Designing a minibinder against a Streptomyces carrier domain

The chemical problem at this site is how to cover a hydrophobic helical surface that is ringed by charges of both signs. A binder has to bury leucine, valine and proline side chains while accommodating the arginines and carboxylates beside them. The target is a carrier domain-containing protein from Streptomyces, and the binder is an 88-residue helical miniprotein. All structures and outcomes here are computed, not measured.

Target sequence: MTAAGEVMTETTPLTQERIVRWFADFLAEILDTSPEAIDPTAPLDQLGADSATVLVICARLREDLGARVRPKDVLQHFTAEGVARYLAGPVPAKG

Starting binder: SVLEEMLSLLERLGDKEISNFLESVKNEVSEKQLEEVRKLIIKYAIEIAKRFAELHKKFPVKKIDEELAKDIFEVAFIEALDYVKANN

Co-folded model of the target and the binder:
């Protein structure tokens, strides 16, 4: 019942930072580790993500964030930061 | 089962999806390489489906559908093409 204090807006824009955080949380669950252990600049396969993980990522990005991606988009950017930058598009870096 | 559903979708869609991917690169690789890619797409798609079914047990997705099956073939194609190009 106290979740309202942590979420300032219900329709947060799909930013690079939000997507990177989504990746950290999700990969931490899949790899049974903490979000802080997820290096967003590390290649996804070095973090332990395989092809099946990429498929779950694509499905969950659609389900959780409304982001439509193809596996090639994820594979071509190789890192959580790269995918997040691709999905956020040409958004000014000033956060 | 999730695996049975996925394998059924792969079988139904496979001829079209594989043909489309092979057509997209027919001018970039030899005919012998194309045949190797075709065989590897099938092999990798099955392997990916097995791994997906394992992951799905803890991290379910909302639906197992044709879009997911098409995504499996795309991943299998990328990996097959990379392998063949690296191991000419």
């Amino acid at each position: 019942m106290t979740a309202a204090g942590e979420v300032m807006t219900e329709t947060t824009p799909l930013t690079q930072e939000r997507i990177v955080r989504w990746f950290a949380d999700f990969l931490a669950e899949i790899l049974d580790t903490s979000p802080e252990a997820i290096d967003p600049t590390a290649p996804l396969d070095q973090l332990g993500a395989d092809s099946a993980t990429v498929l779950v990522i694509c499905a969950r990005l659609r389900e959780d964030l409304g982001a439509r991606v193809r596996p090639k988009d994820v594979l071509q950017h190789f890192t959580a930061e790269g995918v997040a930058r691709y999905l956020a598009g040409p958004v000014p870096a000033k956060g | 089962s999730v695996l049975e559903e996925m394998l059924s979708l792969l079988e139904r869609l496979g001829d079209k999806e594989i043909s489309n991917f092979l057509e997209s690169v027919k001018n970039e690789v030899s005919e012998k390489q194309l045949e190797e890619v075709r065989k590897l797409i099938i092999k990798y798609a099955i392997e990916i489906a097995k791994r997906f079914a394992e992951l799905h047990k803890k991290f379910p997705v909302k639906k197992i559908d044709e879009e997911l099956a098409k995504d499996i073939f795309e991943v299998a194609f990328i990996e097959a093409l990379d392998y063949v190009k690296a191991n000419n």

The binder starts with its second and third helices against the target helix that runs from S51 to E63, and the loop between them reaches target I30 and R60. Each mutant is built on the best design so far and compared with it. Substitutions always refer to the binder, and target residues are labelled as such.

1. Incorporating P60E/D71L/V75F is predicted to reduce affinity. E60 keeps the backbone hydrogen bond to target R60. L71 adds packing on target L55 but gives up the salt bridge to target R62, which binder E67 picks up. F75 leaves target L55 for target V54 and L75, so the ring may fit this spot less well than valine.

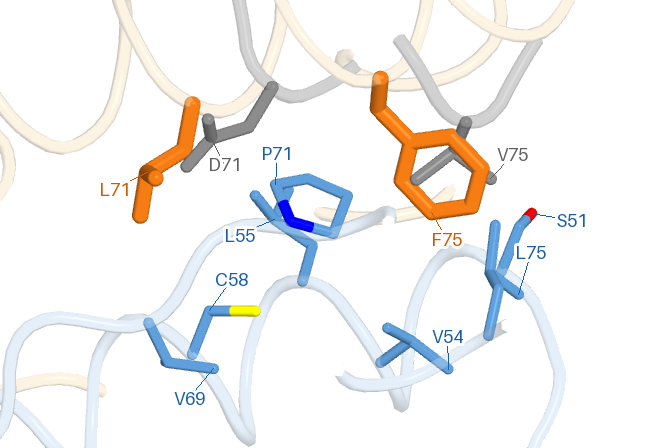
V75F and D71L near target S51, V54, L55 and P71, with old side chains in gray, new ones in orange and target residues in blue. Dashes in these pictures mark polar contacts in a single prediction; the text counts only contacts that most of the models share.

2. The interface of L55Q/V75S is likely worse than that of the best design so far. Q55 gains hydrogen bonds to target D50 and T53 but loses target V56, and S75 only grazes target L55 and P71. The new polar contacts apparently do not repay the lost hydrophobic burial.

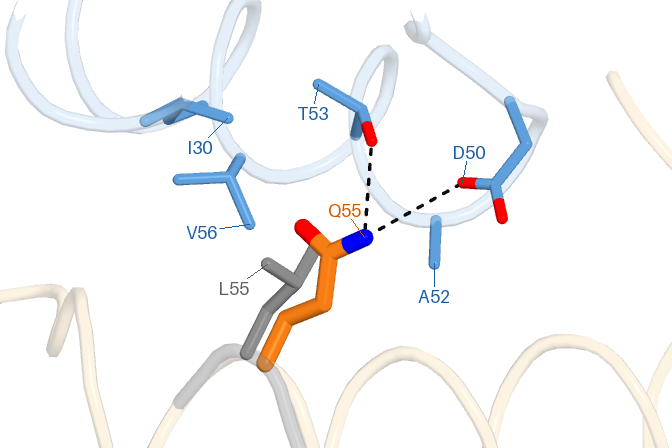
L55Q beside target D50, A52, T53 and V56.

3. For I78Q/E79K, the predicted verdict is neutral. Position 78 stops packing on target K72 and L75, and position 79 loses its hydrogen bond to target S51, while binder R51 gains contact with target A52. This end of the third helix seems to contribute little here, and the starting design stays.

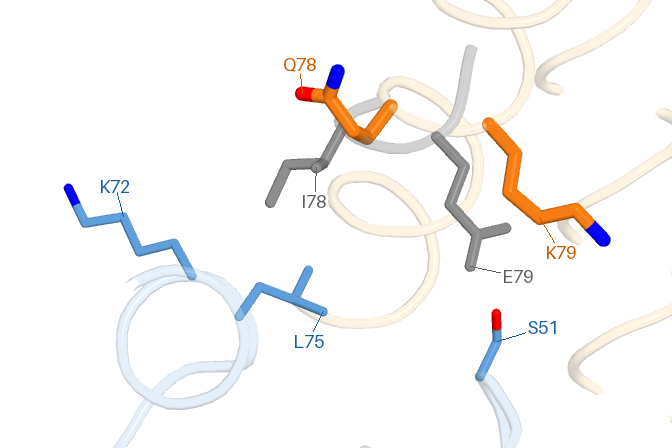
I78Q and E79K with target S51, K72 and L75.

4. Given E5K/L68V, the binder will likely bind about the same. Position 5 is off the interface. The shorter V68 loses target L55 and only brushes target R62, while binder K63 gains a backbone hydrogen bond to target E63, which may compensate. Neither substitution is kept.

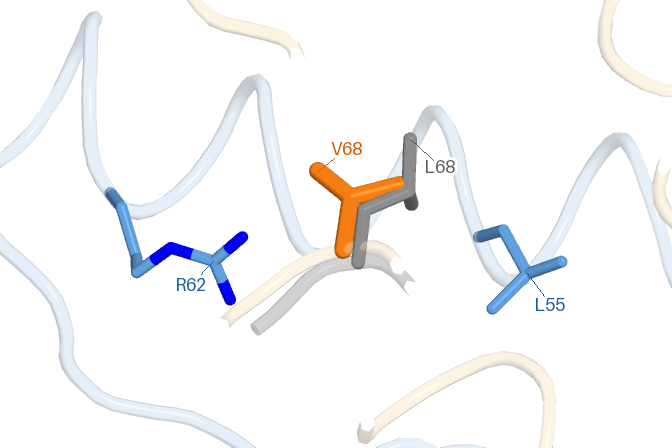
L68V with target L55 and R62.

5. As a result of R51D/D71L, predicted affinity is lost. The salt bridges to target D50 and R62 both disappear, and the binder docks differently, with D51 against target K72 and L71 on target A52, L55 and V56. Those charge pairs may help set the original orientation.

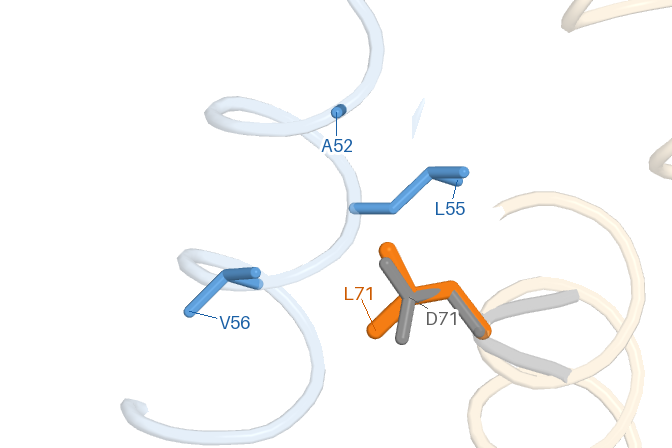
D71L near target A52, L55 and V56, with the old binder laid onto the new pose.

6. Incorporating E66D/V75L is expected to boost affinity, and both substitutions carry forward. Position 66 has no lasting contact either way. L75 covers target S51, L55 and P71 as valine did, and its extra carbon plausibly fills the space better, though the two changes are not tested apart. The gain comes even though binder D71 loses its bridge to target R62.

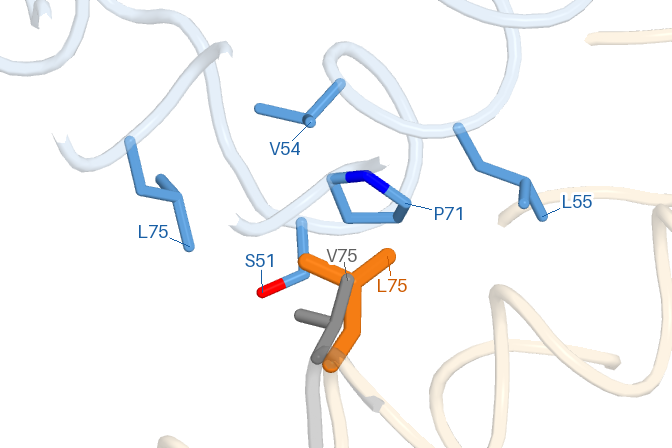
V75L among target S51, V54, L55 and P71.

7. The K50E/F59E interface is likely better, making this the best design so far. Position 50 stays clear of the target. E59 keeps the packing on target E29 and I30, adds target F26, and forms a salt bridge with target R60, despite the like charge of target E29 nearby. Binder K58 now reaches target D32 and the backbone of target I30, and binder V61 packs on target R60. The benefit may come from this whole network.

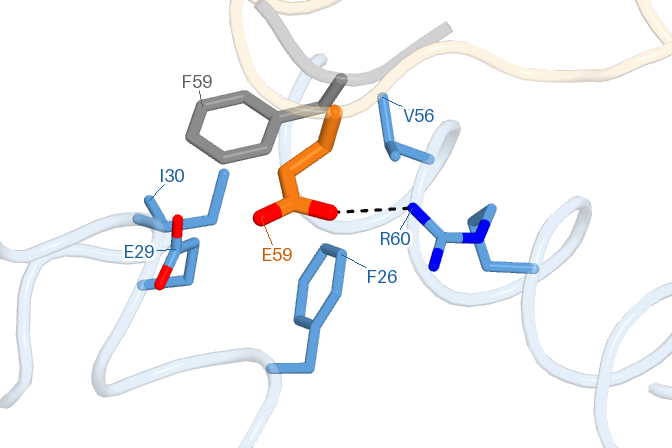
F59E with target F26, E29, I30 and R60.

8. For K58R/E67M/D71P, the predicted verdict is strongly unfavorable. R58 keeps the bridge to target D32 and adds a hydrogen bond, but M67 cannot pair with target R62 and R68 as glutamate did. Proline at 71 removes a backbone hydrogen-bond donor within the third helix. Distortion there could explain why binder L75 slips off target V54 and binder I78 loses its packing.

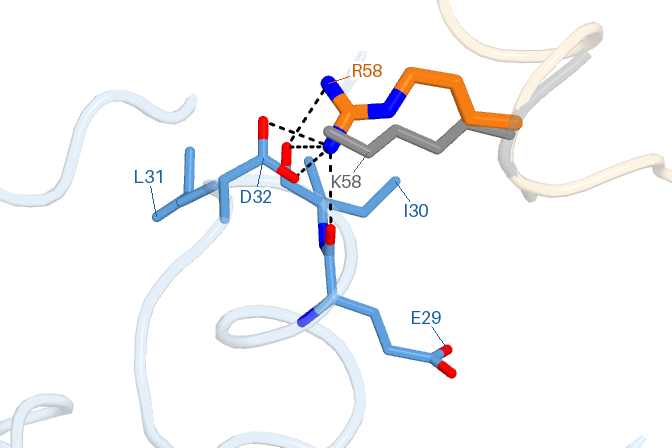
R58 from K58R beside target E29, I30 and D32.

9. Given L68M/E74Q, the binder will likely bind much worse. M68 still rests on target L55, but uncharged Q74 loses the salt bridge to target R70 and the packing on target P71. Farther away, binder K58 lets go of target I30 and D32. Weakening both ends of the interface may account for the size of the drop.

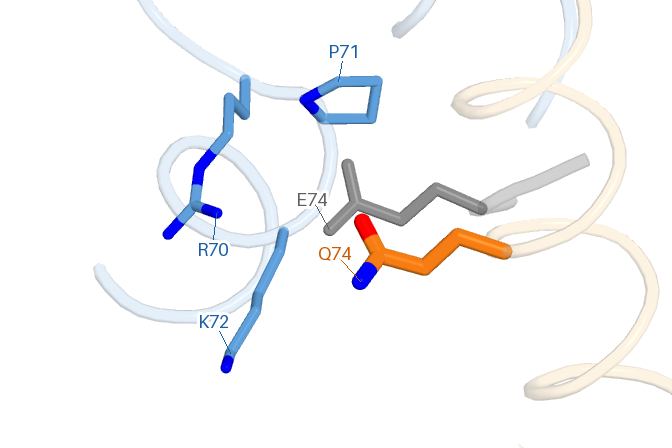
E74Q with target R70, P71 and K72.

10. As a result of V2P/F21Y/I72A, predicted affinity is gained, and all three carry forward. Positions 2 and 21 lie away from the target. A72 still packs on target L55, and binder K58 gains packing on target I30. A smaller residue at 72 might let the helices settle more comfortably, but the contacts do not show which substitution helps.

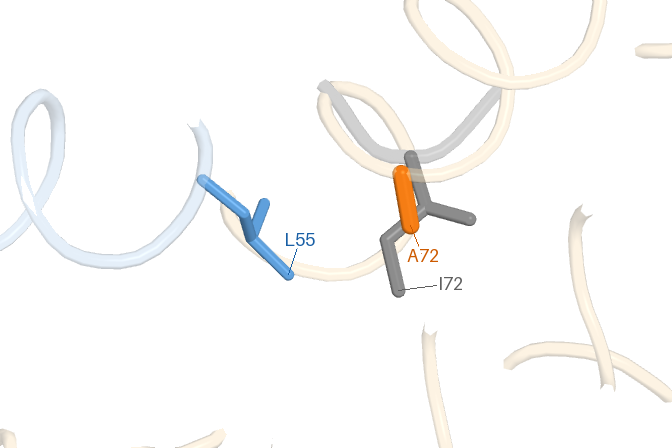
I72A next to target L55.

11. Incorporating F52W/E67L/L75T is predicted to reduce affinity sharply. The pose shifts, and W52 no longer covers target L55 and V56. L67 loses the bridge to target R68, and the smaller, more polar T75 retains only target L55, giving up target S51, V54 and P71. Any of these losses could unseat the binder.

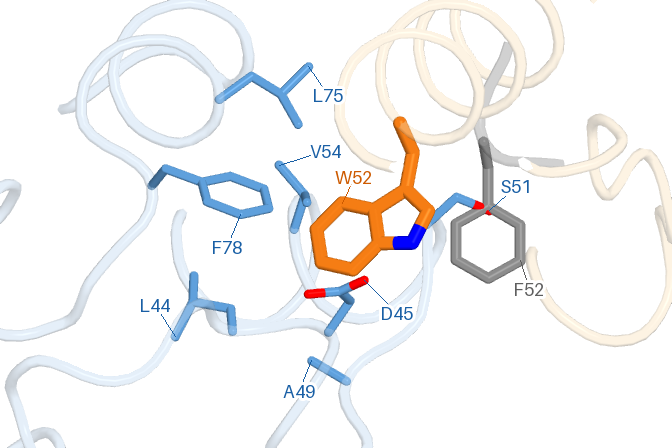
F52W near target S51, V54, L75 and F78, with the old binder laid onto the new pose.

12. The R51W/L68F interface is likely worse than that of the best design so far. W51 exchanges the salt bridge with target D50 for a glancing contact with target A52. F68 adds target A59, but binder F52 comes off target L55, which suggests that the two rings compete for room.

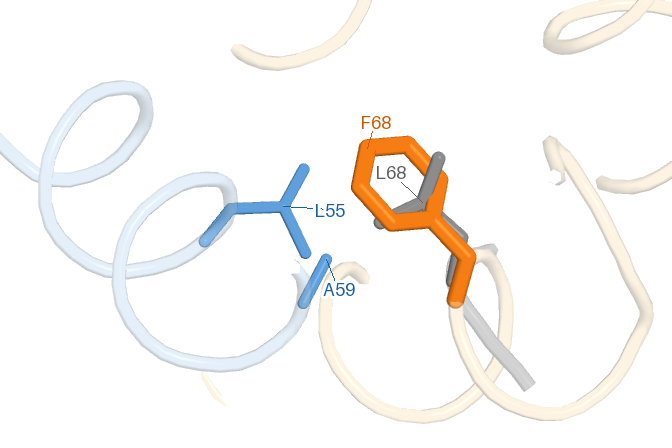
L68F against target L55 and A59.

13. For Q33E/K39E/I64V, the predicted verdict is neutral. None of these positions holds a contact with the target before or after, and the added negative charge seems too remote to matter. The substitutions are not kept.

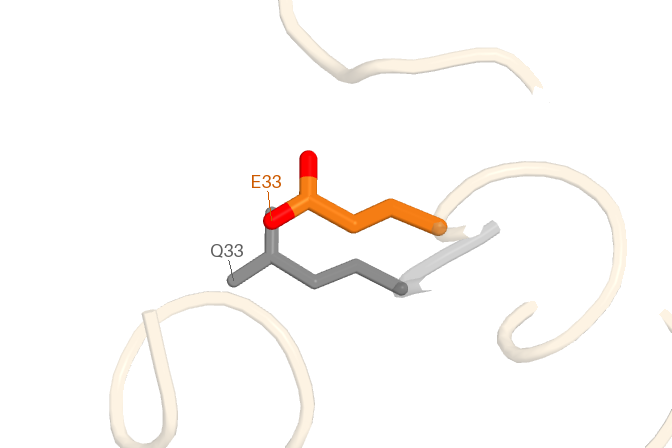
Q33E, with no target residue close enough to be drawn.

14. Given F52H/E59L/E67K, the binder will likely bind about the same, so it is left as it was. H52 keeps target L55 but loses target V56. L59 packs on target F26, E29 and I30, shedding both the bridge to target R60 and the repulsion from target E29. K67 loses target R68 and sits near the like charge of target R62. The contacts do not readily explain such tolerance, but neither glutamate looks indispensable.

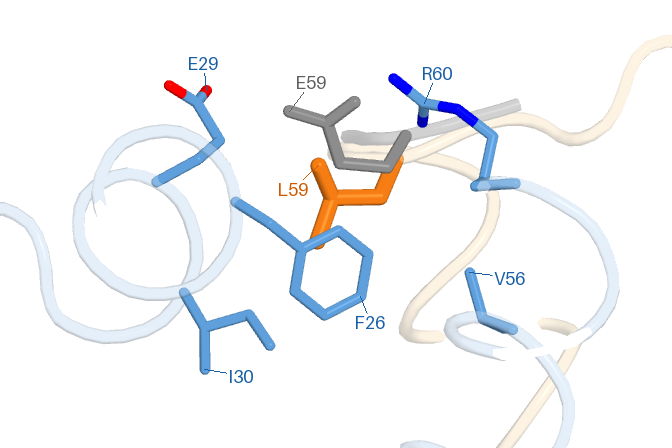
E59L with target F26, E29, I30 and R60.

15. As a result of K58W/V61T/D71M, predicted affinity is lost. W58 spreads over target E29, I30 and R60 but cannot pair with target D32, and it appears to displace binder E59 from its packing. T61 comes away from target A59 and R60. M71 gains target L55 and C58, apparently too little to offset the damage around the loop.

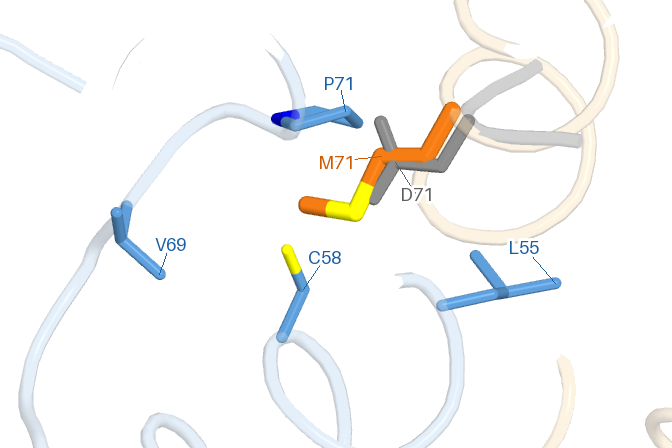
D71M with target L55, C58 and P71.

16. Incorporating M6H/V61N/D71E is expected to reduce affinity greatly. H6 loses a marginal contact with target L55, and the longer E71 reaches target R62 for a salt bridge. Polar N61, however, abandons target A59 and R60, and binder K58 loses target I30 and D32. Again, the loop seems to lose its hold when its valine is replaced.

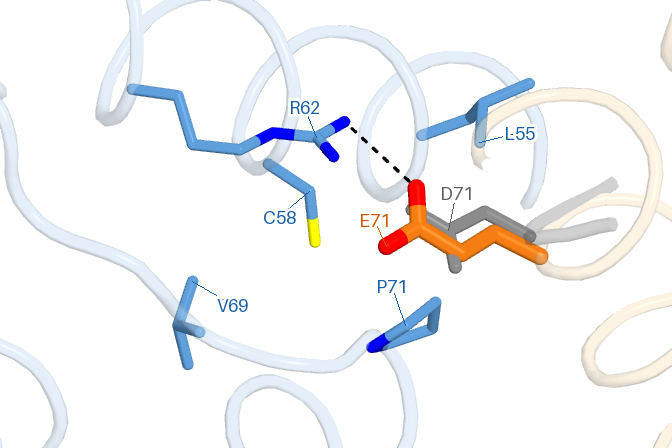
D71E with target L55, R62 and P71.

17. The V61T/E67L/I78E interface is likely far worse than that of the best design so far. All three positions lose their contacts, which are target A59 and R60 for 61, target R68 for 67, and target K72 and L75 for 78. Binder E74 also loses target R70, though binder D71 regains target R62. Since contacts at 67 and 78 were lost harmlessly in earlier mutants, V61T or the combination is the likelier cause.

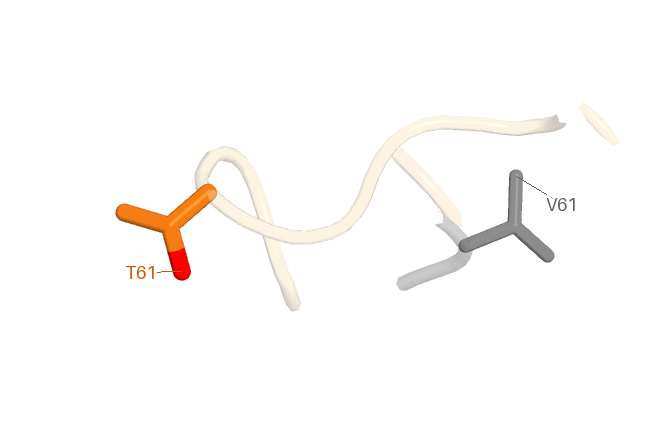
V61T, with the old binder laid onto the new pose and no target residue close enough to be drawn.

18. For K39E/I64V, the predicted verdict is neutral. Both positions remain out of contact. This is mutant 13 without Q33E, so that substitution also appears to make little difference. Nothing carries forward.

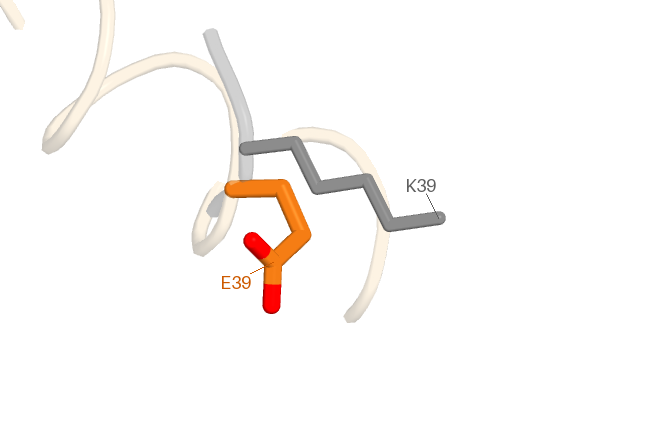
K39E, with no target residue near enough to be shown.

19. Given R51D/D71R/A72E, the binder will likely bind much worse. No reliable binding geometry emerges, so any explanation rests on the previous structure. There, D51 would face target D50, R71 would lie near target R62, and E72 would press a charge against target L55, all plausibly unfavorable.

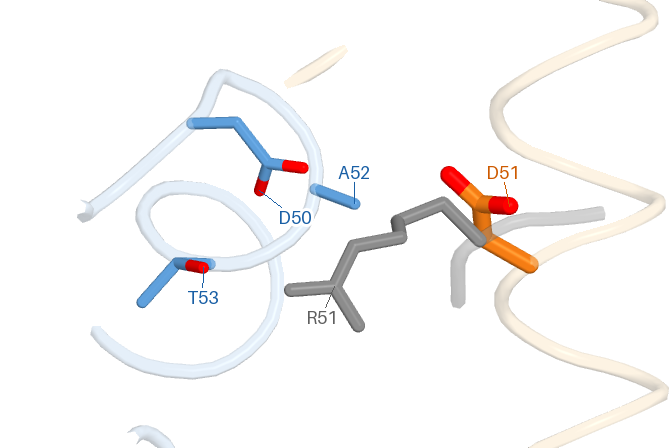
R51D near target D50, A52 and T53, with the mutant laid onto the earlier design's pose.

The best design overall is mutant 10, which carries V2P/F21Y/K50E/F59E/E66D/I72A/V75L. Its interface is modelled with confidence, and it is predicted to bind far better than the starting design.

Final binder: SPLEEMLSLLERLGDKEISNYLESVKNEVSEKQLEEVRKLIIKYAIEIAERFAELHKKEPVKKIDDELAKDAFELAFIEALDYVKANN

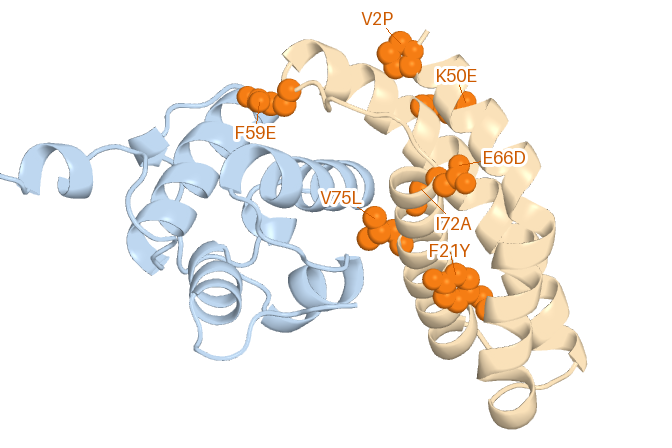
The final complex, with the target in pale blue, the binder in pale orange and side chains that differ from the start as orange spheres.

The predictions favor a hydrophobic center over target A52, L55, V56 and P71, supplied by binder F52, L55, L68, A72 and L75. Moderate size suits it best, with leucine at 75, a small residue at 72, and V61 in the loop against target A59 and R60. Around that center, they favor binder R51 for target D50, K58 for target D32, and E74 for target R70. Binder E59 and E67 also pair with target arginines, but look more replaceable.

Because the substitutions come in groups, these preferences are inferences. Mutants are predicted to fare worse when they carry polar residues at binder positions 55, 61 or 75, bulkier aromatics at 52, 68 or 75, or any of the tested replacements for R51, K58, D71 or E74. The safest course by these models is to keep the center hydrophobic without overfilling it, keep proline out of the third helix, and preserve the complementary charges at the rim.